# A minibinder at the surface of a DUF4258 protein

The starting design was a helical minibinder of 76 residues, lying with its second and third helices against a DUF4258 domain-containing protein from Alphaproteobacteria.

Target sequence: MKSNDPWLPNVATDKLRAIARDPKFTIAYKLHAKERLAERNLIASDVLYALKYGFVYEQAIPATRQGFFRYRVECKTPNSGSRAIGVVVIPNHVGCYMKIVTVMWIDEFERRDGSIIGE

Starting binder: SPEVRREADKIIDKGERYLAAGPISKRQRLSVIYDFYELIPDPNLDSSLFKYTDAMLYYPGKFEKYFNELKRKLLQ

The two are predicted to dock like this:
């Protein structure tokens, strides 16, 4: 009924994978997202891999455009070694595309640096 | 860059409201952070915009510090 509600993480995992595997799928990269990949010695194929094989664990966050939502896909990829990357995306299910907002190392994202316990 | 300025003001207002309401949650921090990543680049903004945004992402205990530093940059 409410087709514009955000997906729960397990549903988002399946939906993003389905979009990424559709022959009509396209990706829109923000320029800075490409810089984030280069800084990490990652390439576009790592992003595609993460979208096809990765997982969403966290609740969606509304995007600035009403009716759209942000998801973070987490994955170890061919060039990431033992480190998982995070890819923040805004899917457009009807248009069969995704906008890549940013890319991160998951281990840097939730590092404890004195904010809760320890540093 | 009037459109970028208006969008930046909205993001700043949201972050200030969250900080004023009490301890900022992970979802509230991420909402502000991802809004800044989506901000359309302006010729008057420099690449350090994204470094401050990265800092807010990587150092959640220092979110307010880096949010205020980014706010000062955007007022230039």
């Amino acid at each position: 009924m409410k087709s514009n509600d955000p997906w729960l993480p397990n549903v988002a995992t399946d939906k993003l994978r389905a979009i990424a595997r559709d022959p009509k799928f396209t990706i829109a990269y923000k320029l800075h997202a490409k810089e984030r990949l280069a800084e990490r010695n990652l390439i576009a194929s790592d992003v595609l891999y993460a979208l096809k094989y990765g997982f969403v664990y966290e609740q969606a966050i509304p995007a600035t455009r009403q009716g759209f939502f942000r998801y973070r896909v987490e994955c170890k990829t061919p060039n990431s070694g033992s480190r998982a990357i995070g890819v923040v995306v805004i899917p457009n299910h009807v248009g069969c595309y995704m906008k890549i907002v940013t890319v991160m190392w998951i281990d840097e994202f939730e590092r404890r640096d004195g904010s809760i316990i320890g540093e | 860059s009037p459109e970028v300025r208006r969008e930046a003001d909205k993001i700043i207002d949201k972050g200030e409201r969250y900080l004023a309401a009490g301890p900022i949650s992970k979802r509230q921090r991420l909402s502000v952070i991802y809004d800044f990543y989506e901000l359309i680049p302006d010729p008057n903004l420099d690449s350090s915009l994204f470094k401050y945004t990265d800092a807010m992402l990587y150092y959640p205990g220092k979110f307010e510090k880096y949010f205020n530093e980014l706010k000062r940059k955007l007022l230039q």

On helix 2, binder L30 and Y34 rested against target I61, while binder D35 and E38 paired with target R70. Helix 3 ran from target H32 and R36 toward target M104 and F109. All structures and outcomes here were computed rather than measured, with each effect on binding inferred from a modelled complex. Each variant was made from, and compared with, the best design so far, called the reference.

## Helices 2 and 3 and the adjoining loop

The first replacement, L57->M, changed a helix 3 leucine that lay against target M104 and F109. It was predicted to stabilize the complex and was carried forward. The methionine touched only target F109, while binder K26 gained a salt bridge to target D113. A flexible, unbranched side chain may have let the surroundings settle better.

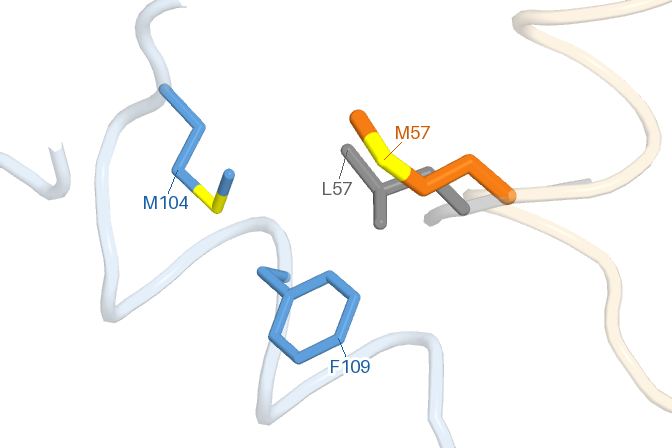
L57->M beside target M104 and F109, with the old side chain gray, the new one orange and target residues blue. Dashes in these pictures mark polar contacts in a single prediction; the discussion ignores those that don't recur across predictions.

K26->R altered a helix 2 lysine that paired with target E58 and D113 and leaned on target F109. This variant was expected to be a weaker binder. Arginine paired with target E58 and E110 but left target F109 and approached the positive target R72, so lost packing and repulsion may both have contributed.

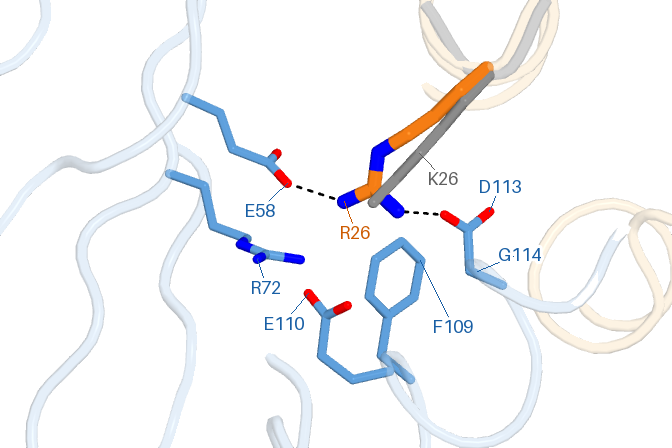
K26->R with target E58, R72, F109, E110 and D113.

On helix 3, Y58->R replaced a ring that touched target E108, F109 and R112. The change was predicted to destabilize the complex. The new arginine lay against target R112, and binder Y59 lost its hold on that residue. The likely cost was placing like charges together without gaining an acidic partner.

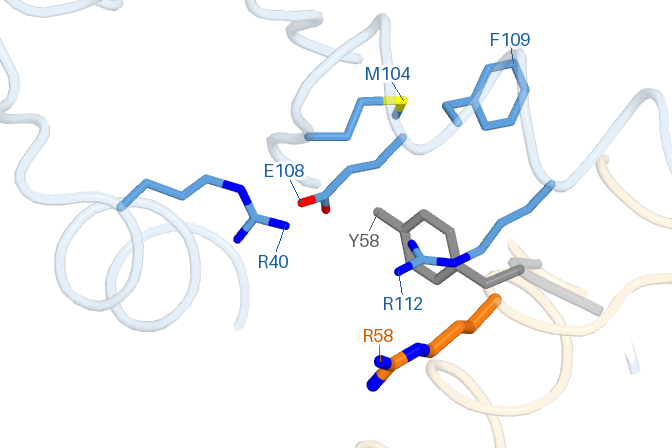
Y58->R among target R40, M104, E108, F109 and R112.

P60->Q changed a loop proline resting on target R112. A much weaker binder was expected. The variant could not be placed reliably on the target, so its contacts offered no explanation, though proline's rigidity may have helped shape the loop.

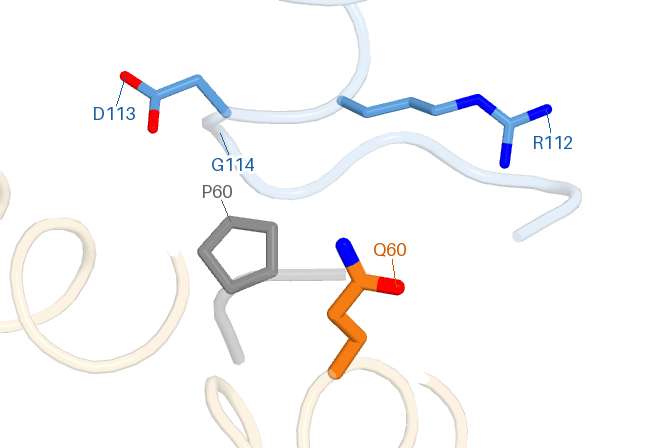
P60->Q, laid onto the earlier design's pose, near target R112, D113 and G114.

D54->A exchanged the helix 3 aspartate that formed a salt bridge with target R36. It was predicted to destabilize the complex greatly. The binding arrangement was again uncertain, but alanine cannot pair with arginine, which suggested that the acidic group mattered.

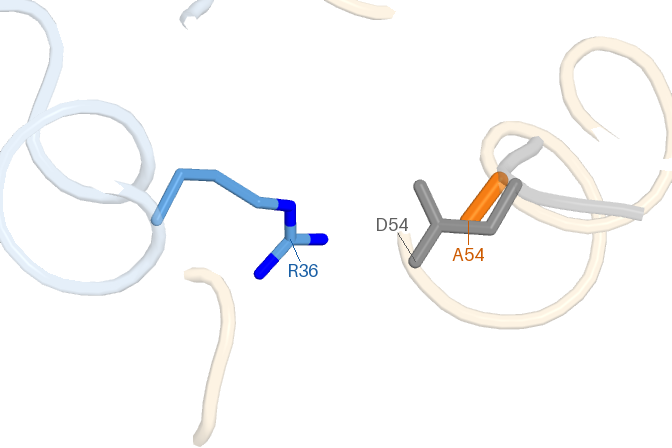
D54->A, superimposed on the earlier design's pose, with target R36.

## Along helix 2 and across to the loop

Near the end of helix 2, P41->D replaced a proline that only grazed target K30. The variant was expected to be a stronger binder and became the reference. Aspartate formed a salt bridge with target K30 and hydrogen bonds to the backbone of target L31 and H32. These probably outweighed the loss of binder E38's backbone hydrogen bond to target K30.

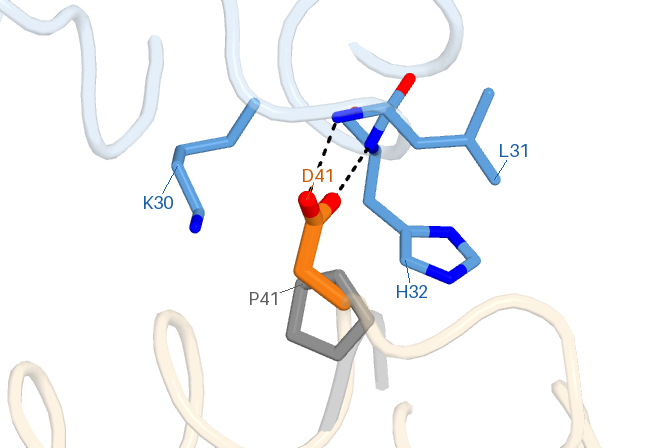
P41->D beside target K30, L31 and H32.

Y59->N changed a loop tyrosine that was hydrogen-bonded to target R112. Predicted stability stayed about the same, and the tyrosine was retained. Asparagine found no lasting partner, suggesting that the bond was worth little in this pose.

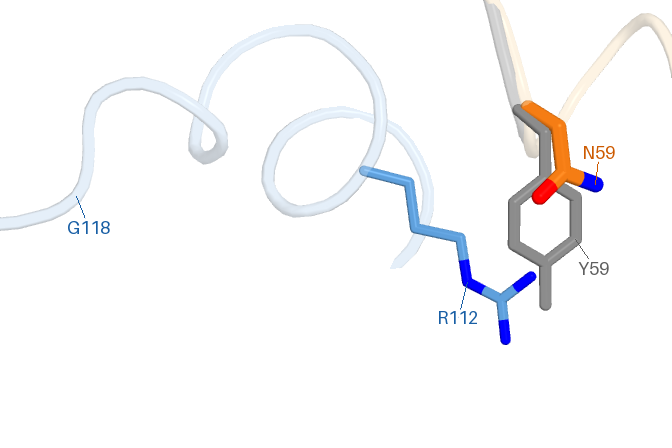
Y59->N with target R112 and G118.

L30->Q put an amide in place of the helix 2 leucine lying against target I61 and F109. The result was expected to be a far weaker binder. Glutamine kept target I61 but lost target F109, and a polar group probably suited this hydrophobic patch poorly.

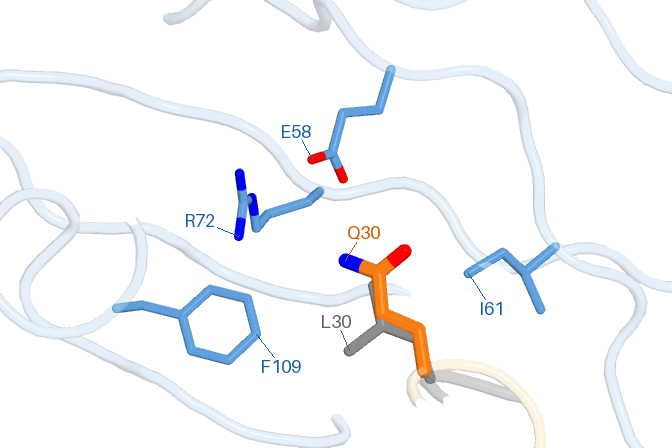
L30->Q among target E58, I61, R72 and F109.

L30->V shortened the same leucine between target I61 and F109. It was predicted to destabilize the complex, though less severely than glutamine. Valine also reached only target I61. Together, the two variants suggested that this position needed both hydrophobicity and enough reach to meet the target's phenylalanine.

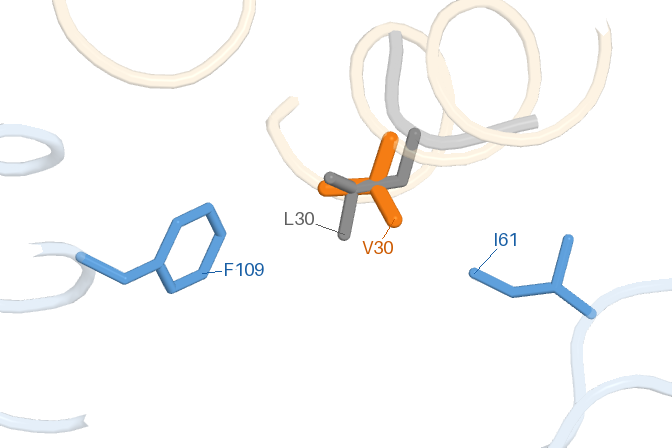
L30->V with target I61 and F109.

R27->I and Y34->E came together on helix 2. The arginine had touched target Q59 and hydrogen-bonded to the backbone of target A60, while the tyrosine covered target I61, R70 and V88. The pair was predicted to destabilize the complex sharply. The pose shifted, isoleucine kept only target Q59, and glutamate formed a salt bridge with target R70. That bridge apparently could not make up for the lost packing and hydrogen bond, although neither replacement was tested alone.

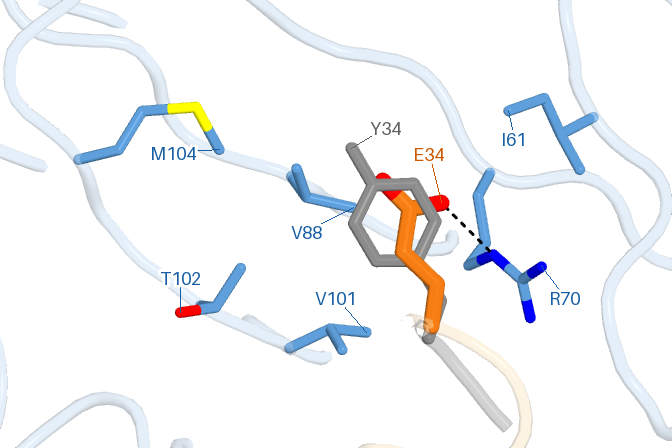
Y34->E facing target I61, R70, V88 and V101.

## Helix 3 and its neighbours

Y58->K revisited the tyrosine lying against target E108, F109 and R112. This replacement was predicted to stabilize the complex and was kept. In a shifted pose, lysine formed a salt bridge with target E108, and its backbone bonded to that of target R111. Binder K26 also traded target D113 for target E110. Since arginine had fared worse here, the new fit was a likelier explanation than positive charge alone.

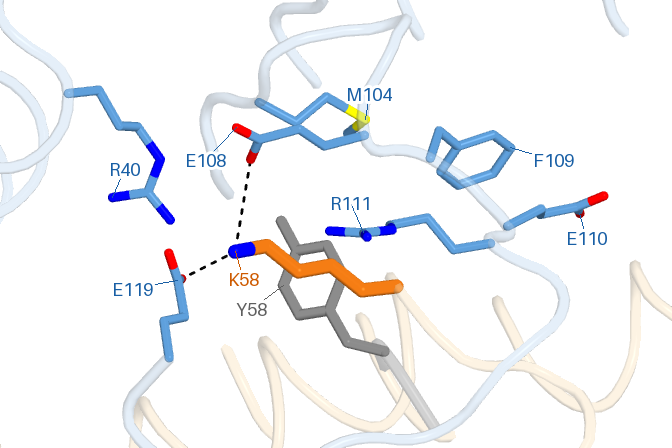
Y58->K near target E108, F109, E110 and R111.

The next variant combined F50->D with Y59->N. The phenylalanine had rested on target H32 and R36, and the tyrosine on target R111 and D113. It was expected to be a much weaker binder. The pose moved, and aspartate bonded to target H32 and R36 but sat near the negative target E35, while asparagine merely brushed target G118. Repulsion and the loss of either ring could have contributed, since Y59->N had been neutral only in an earlier pose.

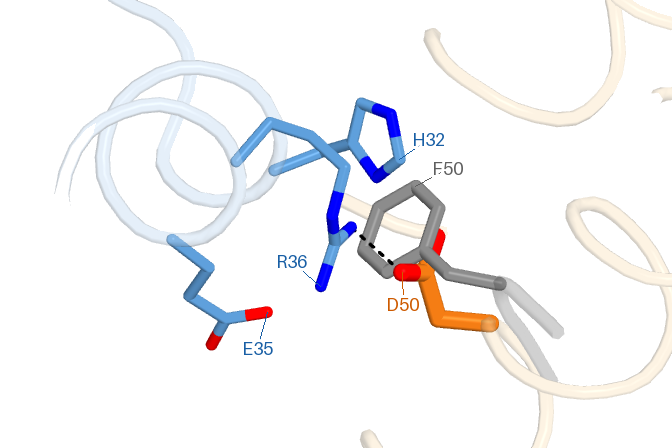
F50->D with target H32, E35 and R36.

R27->Y and F50->W replaced the arginine bonded to the backbone of target A60 and the phenylalanine against target H32 and R36. Together they were predicted to destabilize the complex severely. Tyrosine spread over target Q59, I61 and P62 without the hydrogen bond, tryptophan touched only target H32, and binder D54 lost a salt bridge to target R40. Larger rings seemed a poor substitute for the original contacts, but their effects could not be separated.

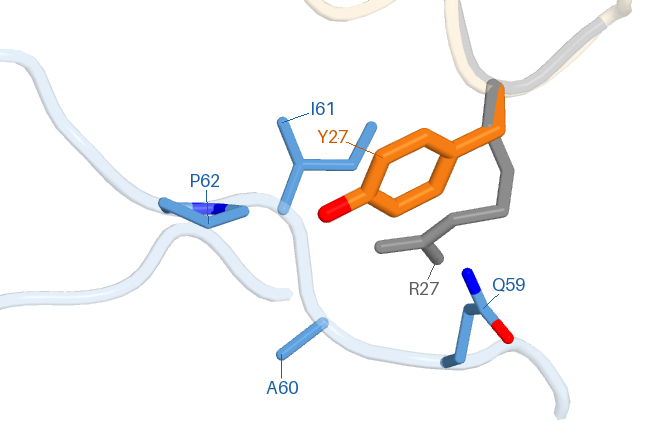
R27->Y along target Q59, A60, I61 and P62.

I40->V trimmed a helix 2 isoleucine in marginal contact with target H32. The expectation was a weaker binder. Valine made the same faint contact, which left the result unexplained locally, although binder K26 and R29 lost interactions with target E110.

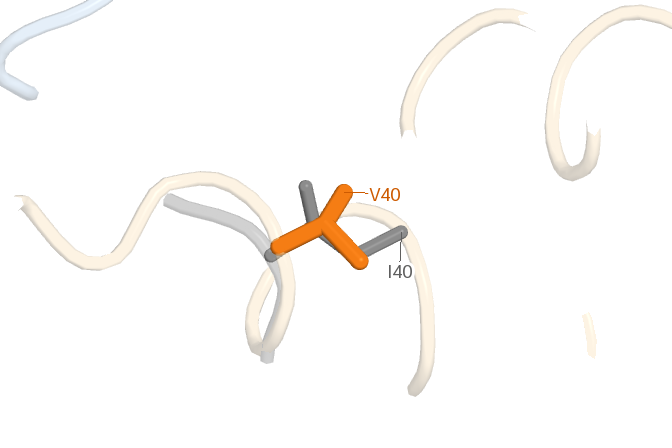
I40->V, with no target residue close enough to be drawn.

Y59->M replaced the loop tyrosine resting on target R111 and D113. It was predicted to destabilize the complex. Methionine only skimmed target R111 and R112, and binder K26 and D54 lost salt bridges to target E110 and R40, respectively. In this pose, the broad ring may have steadied the target's loop.

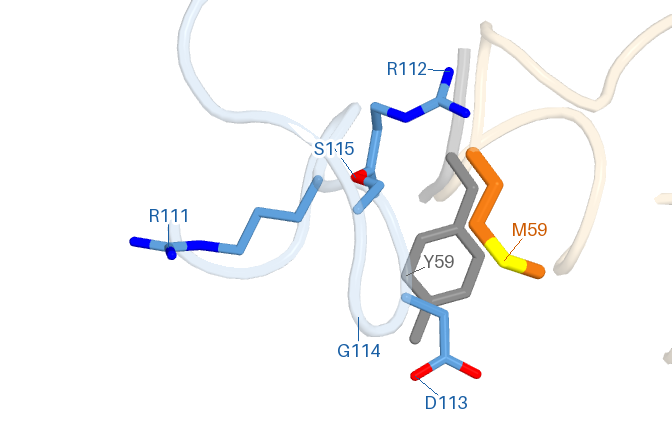
Y59->M beside the target loop from R111 to S115.

## The edges of the interface

P43->N and K62->D changed a helix 2 proline touching target L31 and a loop lysine with no regular partner. This variant was expected to be a stronger binder, and both replacements entered the reference. Asparagine made no persistent contact, and aspartate just reached target G114 and S115. Binder D41 let go of target L31, but binder D42 gained a salt bridge to target K99 and binder L45 a backbone hydrogen bond to target H32. The benefit was probably indirect and could not be assigned to either replacement.

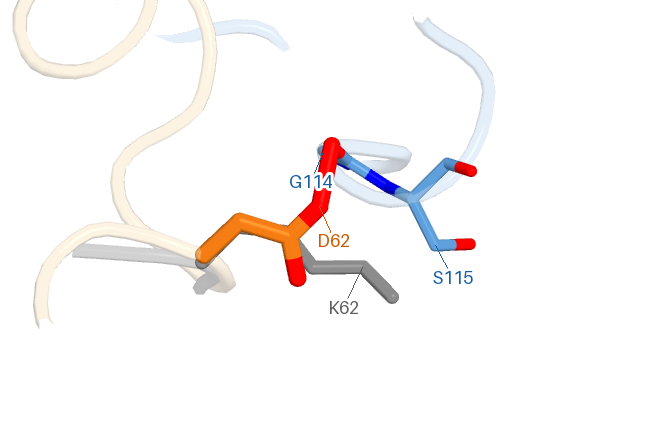
K62->D near target G114 and S115.

S47->D altered a helix 3 serine against target H32. Predicted stability was essentially unchanged, so serine stayed. Aspartate preserved the contact, and its closeness to the negative target E35 apparently carried little net cost.

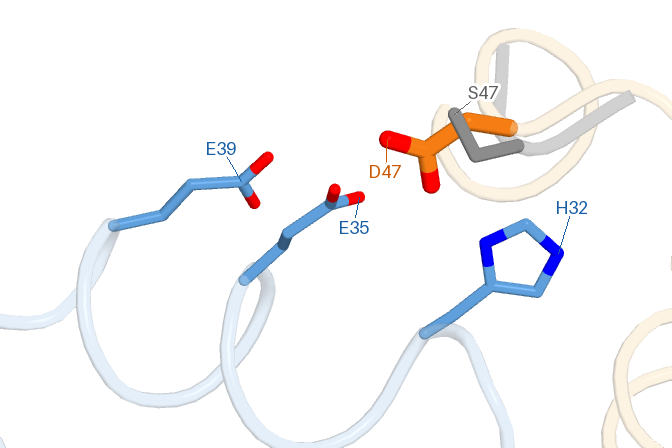
S47->D with target H32, E35 and E39.

K58->S replaced the lysine that paired with target E108 and shared backbone hydrogen bonds with target E110 and R111. The variant was expected to bind about as well as the reference, which kept its lysine. Serine hydrogen-bonded to the backbone of target E108, suggesting that another polar contact could stand in for the salt bridge.

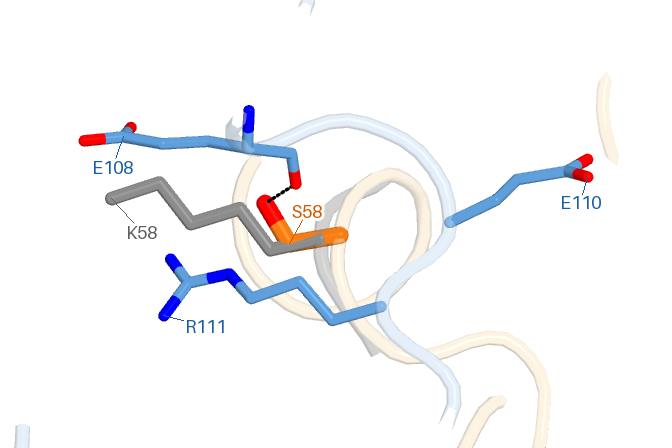
K58->S beside target E108, E110 and R111.

Y59->K changed the tyrosine that by then lay across target R111, D113 and G114. A weaker binder was predicted. Lysine held no stable contact, and binder D54 again lost target R40. As with methionine, the missing ring was a plausible cause.

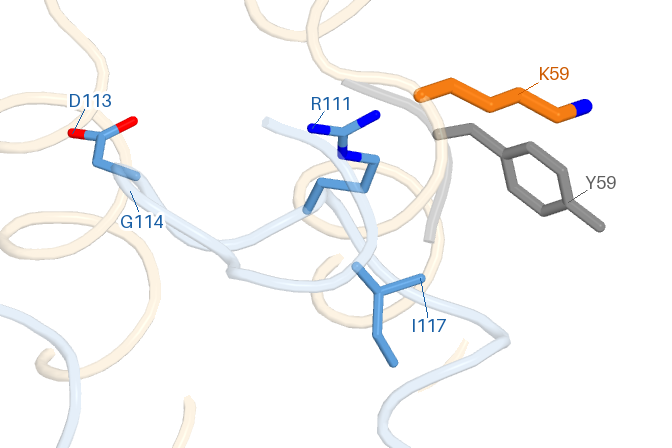
Y59->K with target R111, D113, G114 and I117.

## The interface as a whole

The best design carried P41->D, P43->N, L57->M, Y58->K and K62->D. It was expected to be a far stronger binder than the starting design, and its interface was modelled with confidence.

Final binder: SPEVRREADKIIDKGERYLAAGPISKRQRLSVIYDFYELIDDNNLDSSLFKYTDAMMKYPGDFEKYFNELKRKLLQ

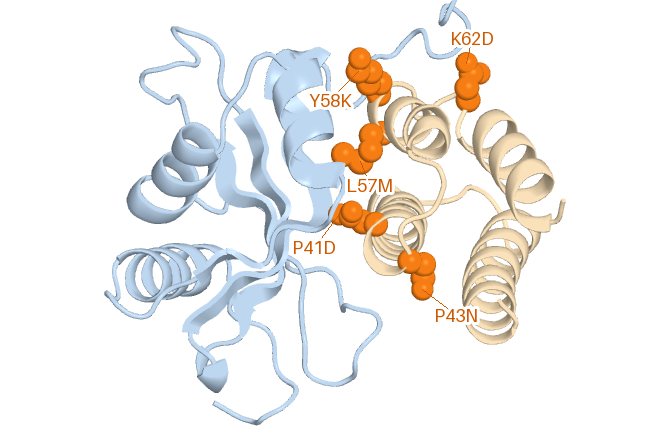
The final complex, with the target pale blue, the binder pale orange and side chains that differ from the start as orange spheres.

The predictions favored hydrophobic cover over target I61, M104 and F109, supplied by leucine at binder position 30 and methionine at 57. They also favored aspartates at binder positions 41 and 54, near the basic target K30, R36 and R40. Binder R27, Y34 and F50 appeared worth keeping, though they were only ever changed in paired replacements. Binder N43 and D62 were likewise supported only as a pair.

Along the target's loop, the models preferred a residue at binder position 58 that could bond to target E108, either lysine or serine, followed by tyrosine at 59 in the final pose and proline at 60. They disfavored arginine at binder positions 26 and 58, where it approached the target's own arginines, as well as a polar or shorter side chain at 30, valine at 40 and alanine at 54.